# Minibinder design against prefoldin subunit beta

The target was prefoldin subunit beta from a Halobacteriales archaeon.

Target sequence: MSEQLTPEAREKLENLQAFQSKAQQVTVQKHHAEAQLAENKSALSVLSKAEKDATLYRHVGNLLVETDSKSAEEDLNQRVEALEVRLQTLNKQSERIQKQFETLQKEIQEILNIS

Starting binder: SERKELLEIFIIAASFMISFINFKIRLARSSPSADPEDREEALRRLERQKEFLERLRRIVEERLRQ

Here is the predicted structure of the unmutated complex.
Amino acid sequence: MSEQLTPEAREKLENLQAFQSKAQQVTVQKHHAEAQLAENKSALSVLSKAEKDATLYRHVGNLLVETDSKSAEEDLNQRVEALEVRLQTLNKQSERIQKQFETLQKEIQEILNIS
Amino acid sequence: SERKELLEIFIIAASFMISFINFKIRLARSSPSADPEDREEALRRLERQKEFLERLRRIVEERLRQ
Repeated sequence: MSEQLTPEAREKLENLQAFQSKAQQVTVQKHHAEAQLAENKSALSVLSKAEKDATLYRHVGNLLVETDSKSAEEDLNQRVEALEVRLQTLNKQSERIQKQFETLQKEIQEILNIS
Repeated sequence: SERKELLEIFIIAASFMISFINFKIRLARSSPSADPEDREEALRRLERQKEFLERLRRIVEERLRQ
């Protein structure tokens, strides 16, 4: 590994390292948000199949609190919408990092005459 | 020169990306999945991406010795 990179090259590497660290954080956040989204969508599916007079509960901390079907559906829909917006943001961040690396890779392949 | 410097930057950047792919592989292996075949295909794609980058990094390293 060369110890004699120019200051400009070192700055590019520091930026890439920061982006790679951010990519790891974004990936964990995406995984967690996707699990939450799947859980809430599963709950909506179960709710849509429930009898209209079924007794419903939701977790509030350590408590189970009685709720009704309309309130539960509205809360679940709001949570799904918020998670979808968050995932859109996280996906854009991940895509930007990937494109930055792909640009560097293409430059290298051109220098080396590889397709 | 600019060519040599770009190759050196790539080696370090590729090493970062290989580390990131290894992180994705670990996350995929530890995640519950409703479809094991989808997980296995994702893992194979990640392994192929890693192998390609490792080969390209070796080619660049050899060019720097010239």

All structures here were modeled, and every effect on binding is a prediction drawn from them rather than a measurement.

Mutant 1. The starting binder, the first incumbent, received E5F, A13V and L53M. Its E5 had hydrogen-bonded to target T6, while A13 and L53 lay against target F101. The swaps were predicted to weaken binding. No reliable pose emerged, so the cause was unclear, although phenylalanine cannot make glutamate's side-chain hydrogen bonds.

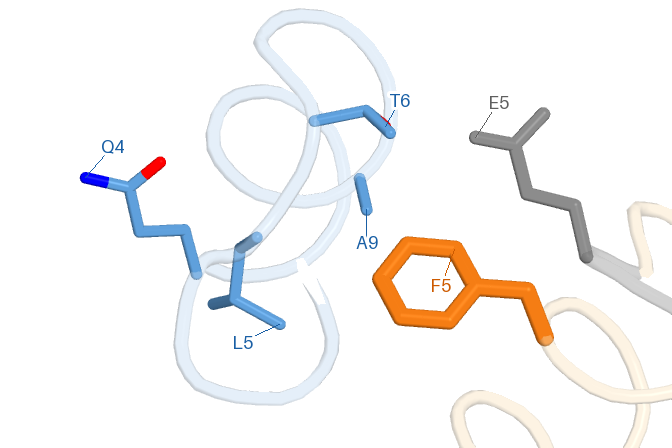
Binder swap E5F near target Q4, L5, T6 and A9, with the old side chain gray, the new one orange and target residues blue. Throughout, dashed lines are the polar contacts of just the one model drawn; the text follows the consensus of the predictions, so the two can differ.

Mutant 2. L6A, I12Y and R63Y replaced residues touching target I108 and I111, M1 and L13, and L112, respectively. Predicted binding weakened. Y12 kept its partners, but A6 and Y63 only grazed theirs, probably leaving the target's hydrophobic C-terminal stretch less well covered.

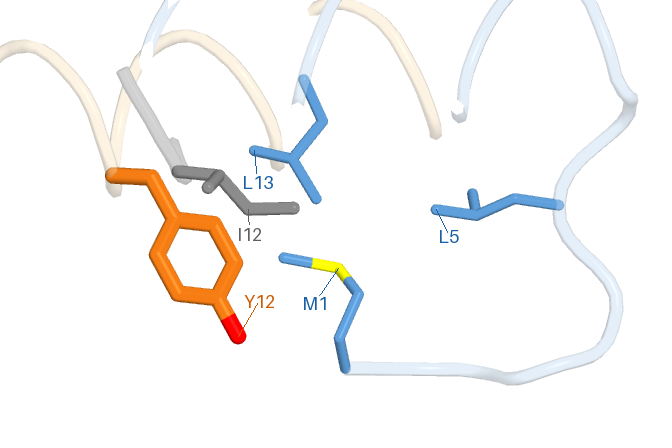
Binder swap I12Y beside target M1, L5 and L13.

Mutant 3. L6Y and F20Q altered the leucine on target I108 and I111 and the ring on target Q20, A23, Q24 and T27. The pair was predicted to weaken binding greatly. The model found no dependable pose; disturbing two distant nonpolar contacts may have been too costly.

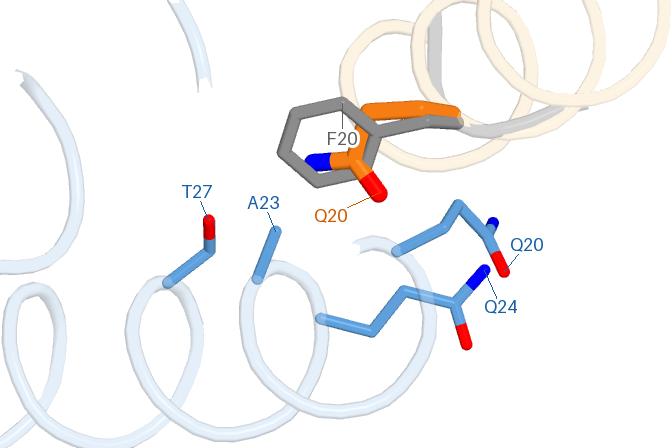
Binder swap F20Q, overlaid on the earlier pose, with target Q20, A23, Q24 and T27.

Mutant 4. E5Q removed the charge beside target T6, and F10L shrank a residue resting on target L104, Q105 and I108. This mutant was predicted to strengthen binding greatly and became the incumbent. Q5 hydrogen-bonded to the backbone of target Q4 and T6, and L10 met target I111. Binder A13 gained target L16 and L104, and M17 also reached L104. The smaller leucine may have let the helix settle closer, though neither swap was tested alone.

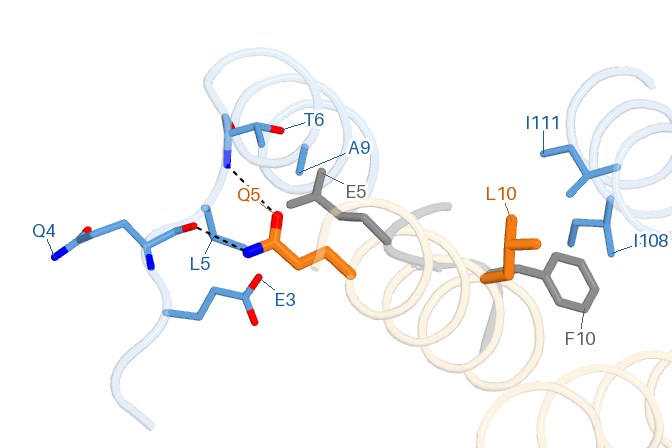
Binder swaps E5Q and F10L, with the old binder overlaid on the new pose, near target Q4, L5, T6, I108 and I111.

Mutant 5. F52R and R63M changed the second helix, where F52 lay on target Q105 and Q109 and R63 touched target L112 and hydrogen-bonded to its backbone. Much weaker binding was predicted. R52 hardly reached target Q105, and M63 kept the packing without the hydrogen bond. Either loss could have loosened this helix.

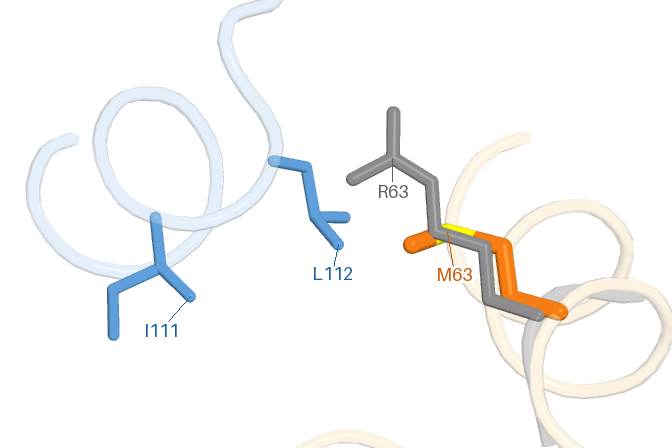
Binder swap R63M beside target I111 and L112.

Mutant 6. The swaps were E2R, A13I and F20Y. E2 had touched target T6, A13 target L16 and L104, and F20 target A23, I97 and F101. They were predicted to weaken binding sharply. R2 made no lasting contact, I13 traded target L104 for I108, and Y20 lost target I97 while hydrogen-bonding to T27. Crowding at 13 or a hydroxyl in a largely nonpolar pocket could have been responsible.

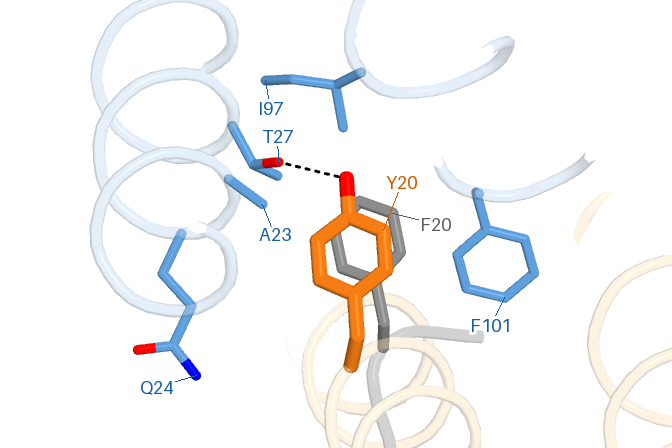
Binder swap F20Y among target A23, Q24, T27, I97 and F101.

Mutant 7. S1P, F16R and L56F replaced a serine whose backbone bonded to target E3, a ring on target L16 and Q20, and a leucine on target I108 and Q109. Predicted binding fell steeply. P1 disengaged, R16 left target L16 for Q17 and Q20, and F56 added target L112. Binder A13 and F20 lost target L104 and I97, respectively, suggesting poorer seating of the main helix.

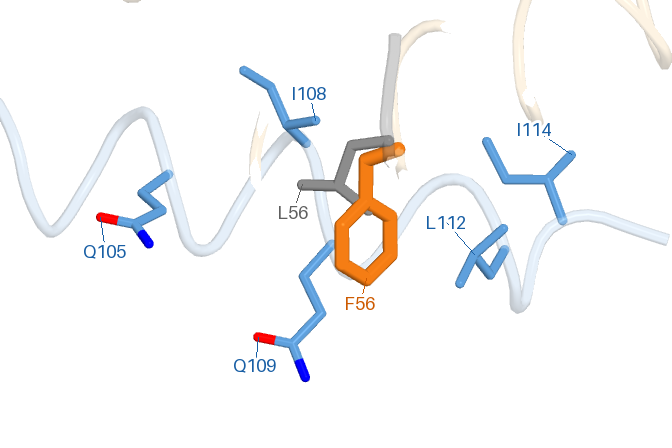
Binder swap L56F near target Q105, I108, Q109 and L112.

Mutant 8. I9V trimmed the residue on target A9, alongside F20Y in the target's A23, I97 and F101 pocket and R63K at target L112. The combination was predicted to weaken binding. V9 made only glancing contacts, Y20 again exchanged target I97 for a bond to T27, and K63 lost the backbone hydrogen bond. Even these conservative swaps apparently disturbed the fit.

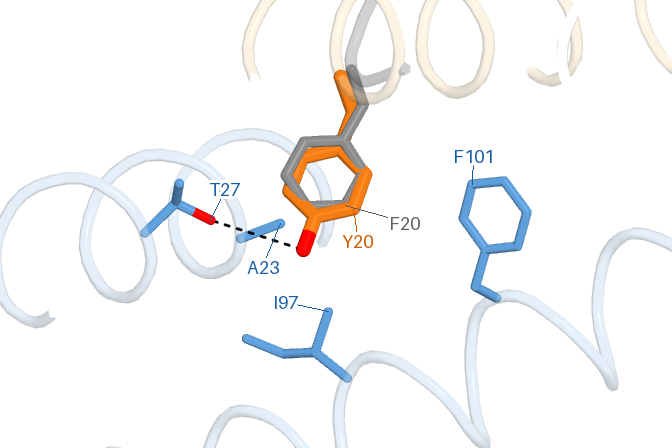
Binder swap F20Y with target A23, T27, I97 and F101.

Mutant 9. I9M, L27K and L56F changed residues touching target A9, H31, and I108 and Q109, respectively. A large weakening of binding was predicted. The pose shifted: M9 reached target L13, L16 and Q17, K27 formed a salt bridge with target E34, and F56 left target I108. The new contacts seemingly could not offset the displacement, which cost binder Q5 its bond to target Q4.

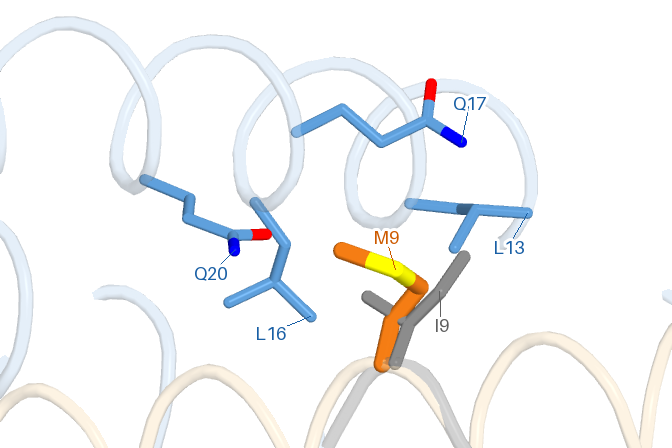
Binder swap I9M, with the old binder overlaid on the new pose, near target L13, L16, Q17 and Q20.

Mutant 10. Q5I, A13M and V60G replaced the glutamine bonded to target Q4 and T6, the alanine on target L16 and L104, and a valine on target L112. These were predicted to weaken binding markedly. In a shifted pose, I5 merely touched target T6, M13 moved to target L104 and Q105, and G60 lost contact. Methionine may have been too bulky, and glycine tends to destabilize helices.

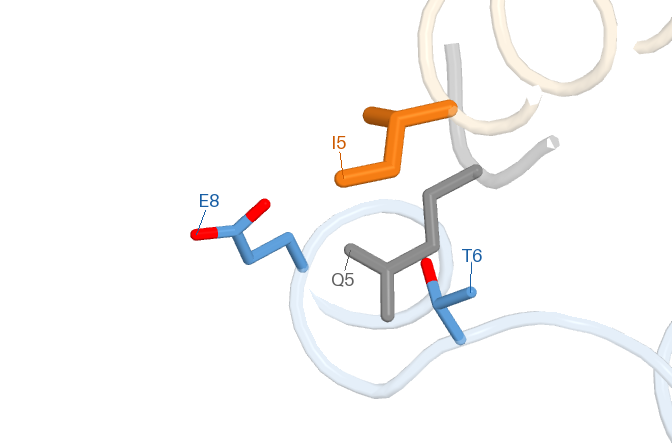
Binder swap Q5I, with the old binder overlaid on the new pose, beside target T6 and E8.

Mutant 11. F20M, F52L and V60S altered the contacts with target A23, I97 and F101, with Q105 and Q109, and with L112, respectively. Predicted binding was far weaker. M20 abandoned target I97 and F101 for Q24 and T27, L52 came away, and S60 only brushed target I114. Lost hydrophobic packing on both binder helices was the likely cause.

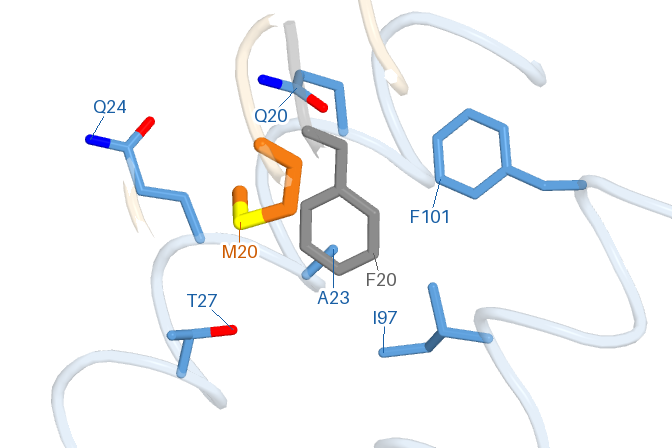
Binder swap F20M among target A23, Q24, T27, I97 and F101.

Mutant 12. F16G removed the ring on target L16 and Q20, and R63M replaced the arginine bonded to target L112. Together they were predicted to weaken binding severely. The binder adopted a different pose, with M63 on target L5 and G16 scarcely meeting target Q20. A more flexible helix and a missing hydrogen bond may both have contributed.

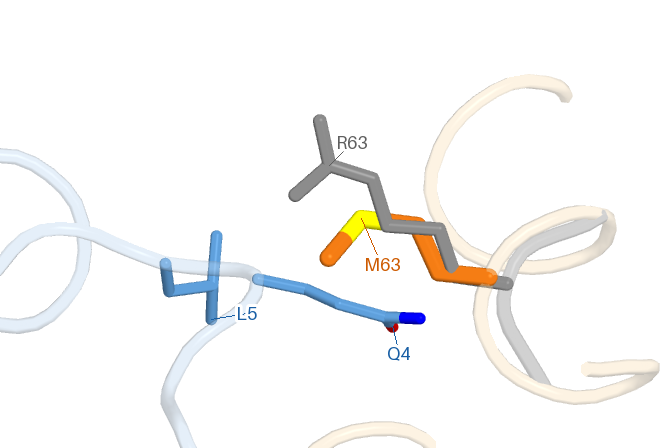
Binder swap R63M, with the old binder overlaid on the new pose, near target Q4 and L5.

Mutant 13. A13L, K24Q and R63I changed the alanine on target L16 and L104, a lysine just reaching target Q98, and the arginine at target L112. The prediction was for much weaker binding. Without a trustworthy pose, contacts offered no explanation, though the result fitted earlier losses involving positions 13 and 63.

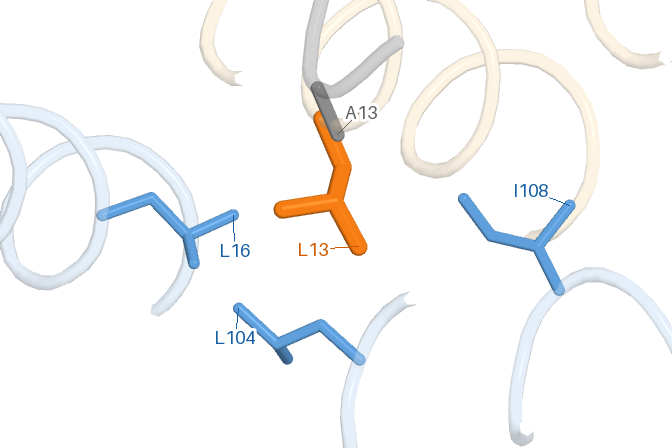
Binder swap A13L with target L16, L104 and I108.

Mutant 14. E2R, I9V and F23M replaced residues lying on target T6, A9, and T27 and V28, respectively. The trio was predicted to strengthen binding and became the incumbent. R2 had no stable partner, V9 met target L13, and M23 lay on target Q24 and T27. Flexible methionine may have suited this surface better than a ring. E2R and I9V had each appeared in a losing mutant, showing how companions can obscure a swap's effect.

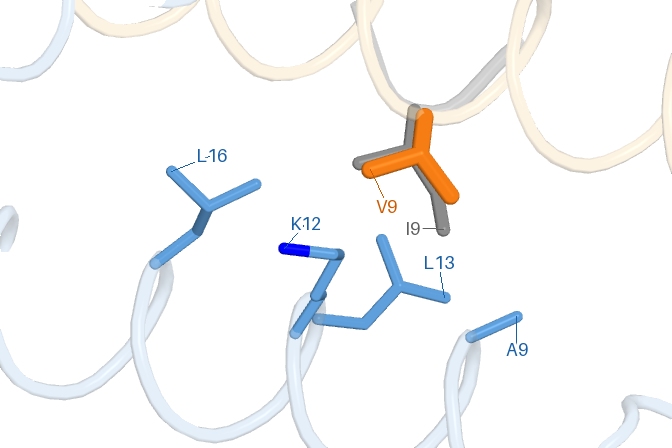
Binder swap I9V near target A9, K12, L13 and L16.

Mutant 15. The swaps were A14N, F16A and L56Q. A14 had grazed target I108, F16 covered target L16 and Q20, and L56 touched target Q109. Predicted binding strengthened, making this the incumbent. The pose shifted, with N14 hydrogen-bonding to target Q105, A16 meeting target F101 and Q56 free of the target. Binder R3 and L6 gained target L112, while A13 and M17 lost target L104. The amide pairing plausibly helped, and alanine, unlike glycine, favors a helix.

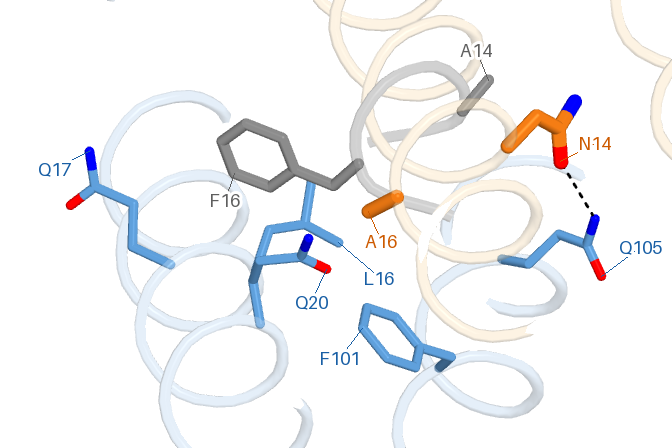
Binder swaps F16A and A14N near target L16, Q20, F101 and Q105.

Mutant 16. E8A, A16F and M17Q changed residues touching target M1, F101, and F101, E102 and Q105, respectively. Predicted binding stayed about level, and the incumbent remained. A8 lost contact, F16 added target L16 and Q20, and Q17 hydrogen-bonded to target Q98 and Q105. Binder V9 lost target L13 and K24 its bond to target Q98, so gains and losses may have cancelled.

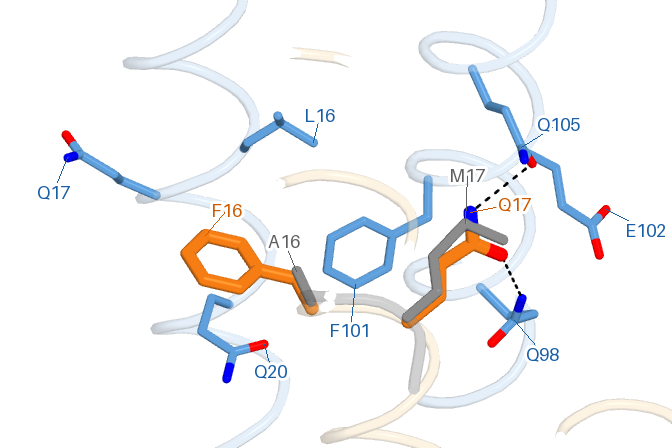
Binder swaps M17Q and A16F near target L16, Q20, Q98, F101 and Q105.

Mutant 17. L7P, A13S and M23Y replaced residues on target L112, L16, and Q24 and T27, respectively. They were predicted to weaken binding substantially. P7 and S13 kept their partners, while Y23 only skimmed target T27 and V28. Proline may have distorted the helix, a cost that contacts alone would not reveal.

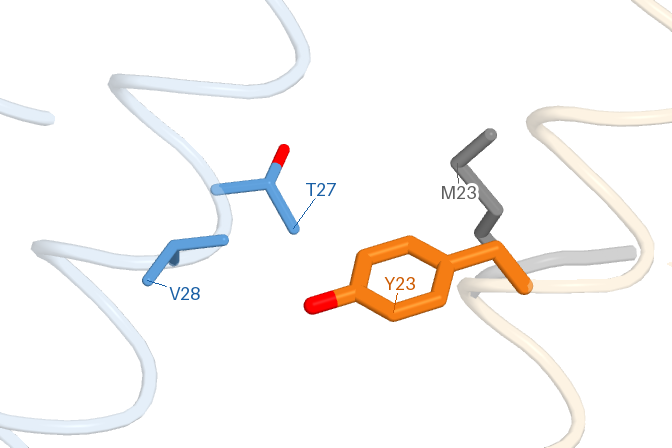
Binder swap M23Y, with the old binder overlaid on the new pose, beside target T27 and V28.

Mutant 18. Q5L, E8I and P32N altered the glutamine bonded to target Q4 and T6, the glutamate on target M1, and a loop proline on target A38. Binding was predicted to be essentially unchanged, so the incumbent stood. L5 lay against target L5, T6 and A9, I8 kept target M1, and N32 lost contact. Nonpolar packing may have compensated for the lost hydrogen bonds.

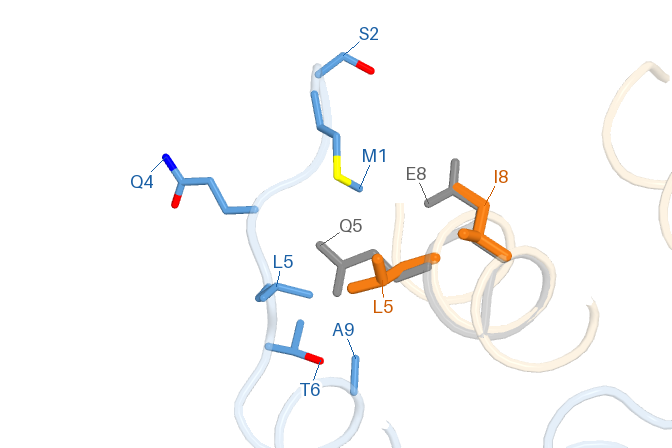
Binder swaps Q5L and E8I near target M1, Q4, L5, T6 and A9.

Mutant 15 was the best design overall, carrying E2R, E5Q, I9V, F10L, A14N, F16A, F23M and L56Q. It had a confidently modeled interface and was predicted to bind far more strongly than the start.

Final binder: SRRKQLLEVLIIANSAMISFINMKIRLARSSPSADPEDREEALRRLERQKEFLERQRRIVEERLRQ

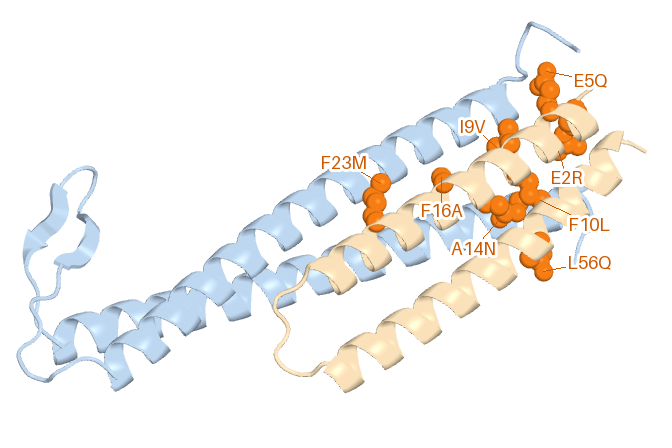
The final complex, with the target pale blue, the binder pale orange and side chains differing from the start as orange spheres.

The predictions favored a largely nonpolar face on the binder's first helix. Aliphatic residues at 6, 7, 9 and 10 covered target L13, I108, I111 and L112. Alanine at 13 sat on target L16, phenylalanine at 20 filled the pocket at target A23, I97 and F101, and methionines at 17 and 23 lay on target F101 and T27, respectively. Around them, binder Q5 hydrogen-bonded to target Q4 and T6, N14 to target Q105 and K24 to target Q98. Positions 5, 8, 16 and 17 showed some latitude.

Since swaps always came in groups, the cautions are inferences. Every mutant that replaced binder L6, A13, F20, F52, V60 or R63 was predicted to bind more weakly. The models also disfavored those with phenylalanine at 56, or with glycine or proline inside a helix.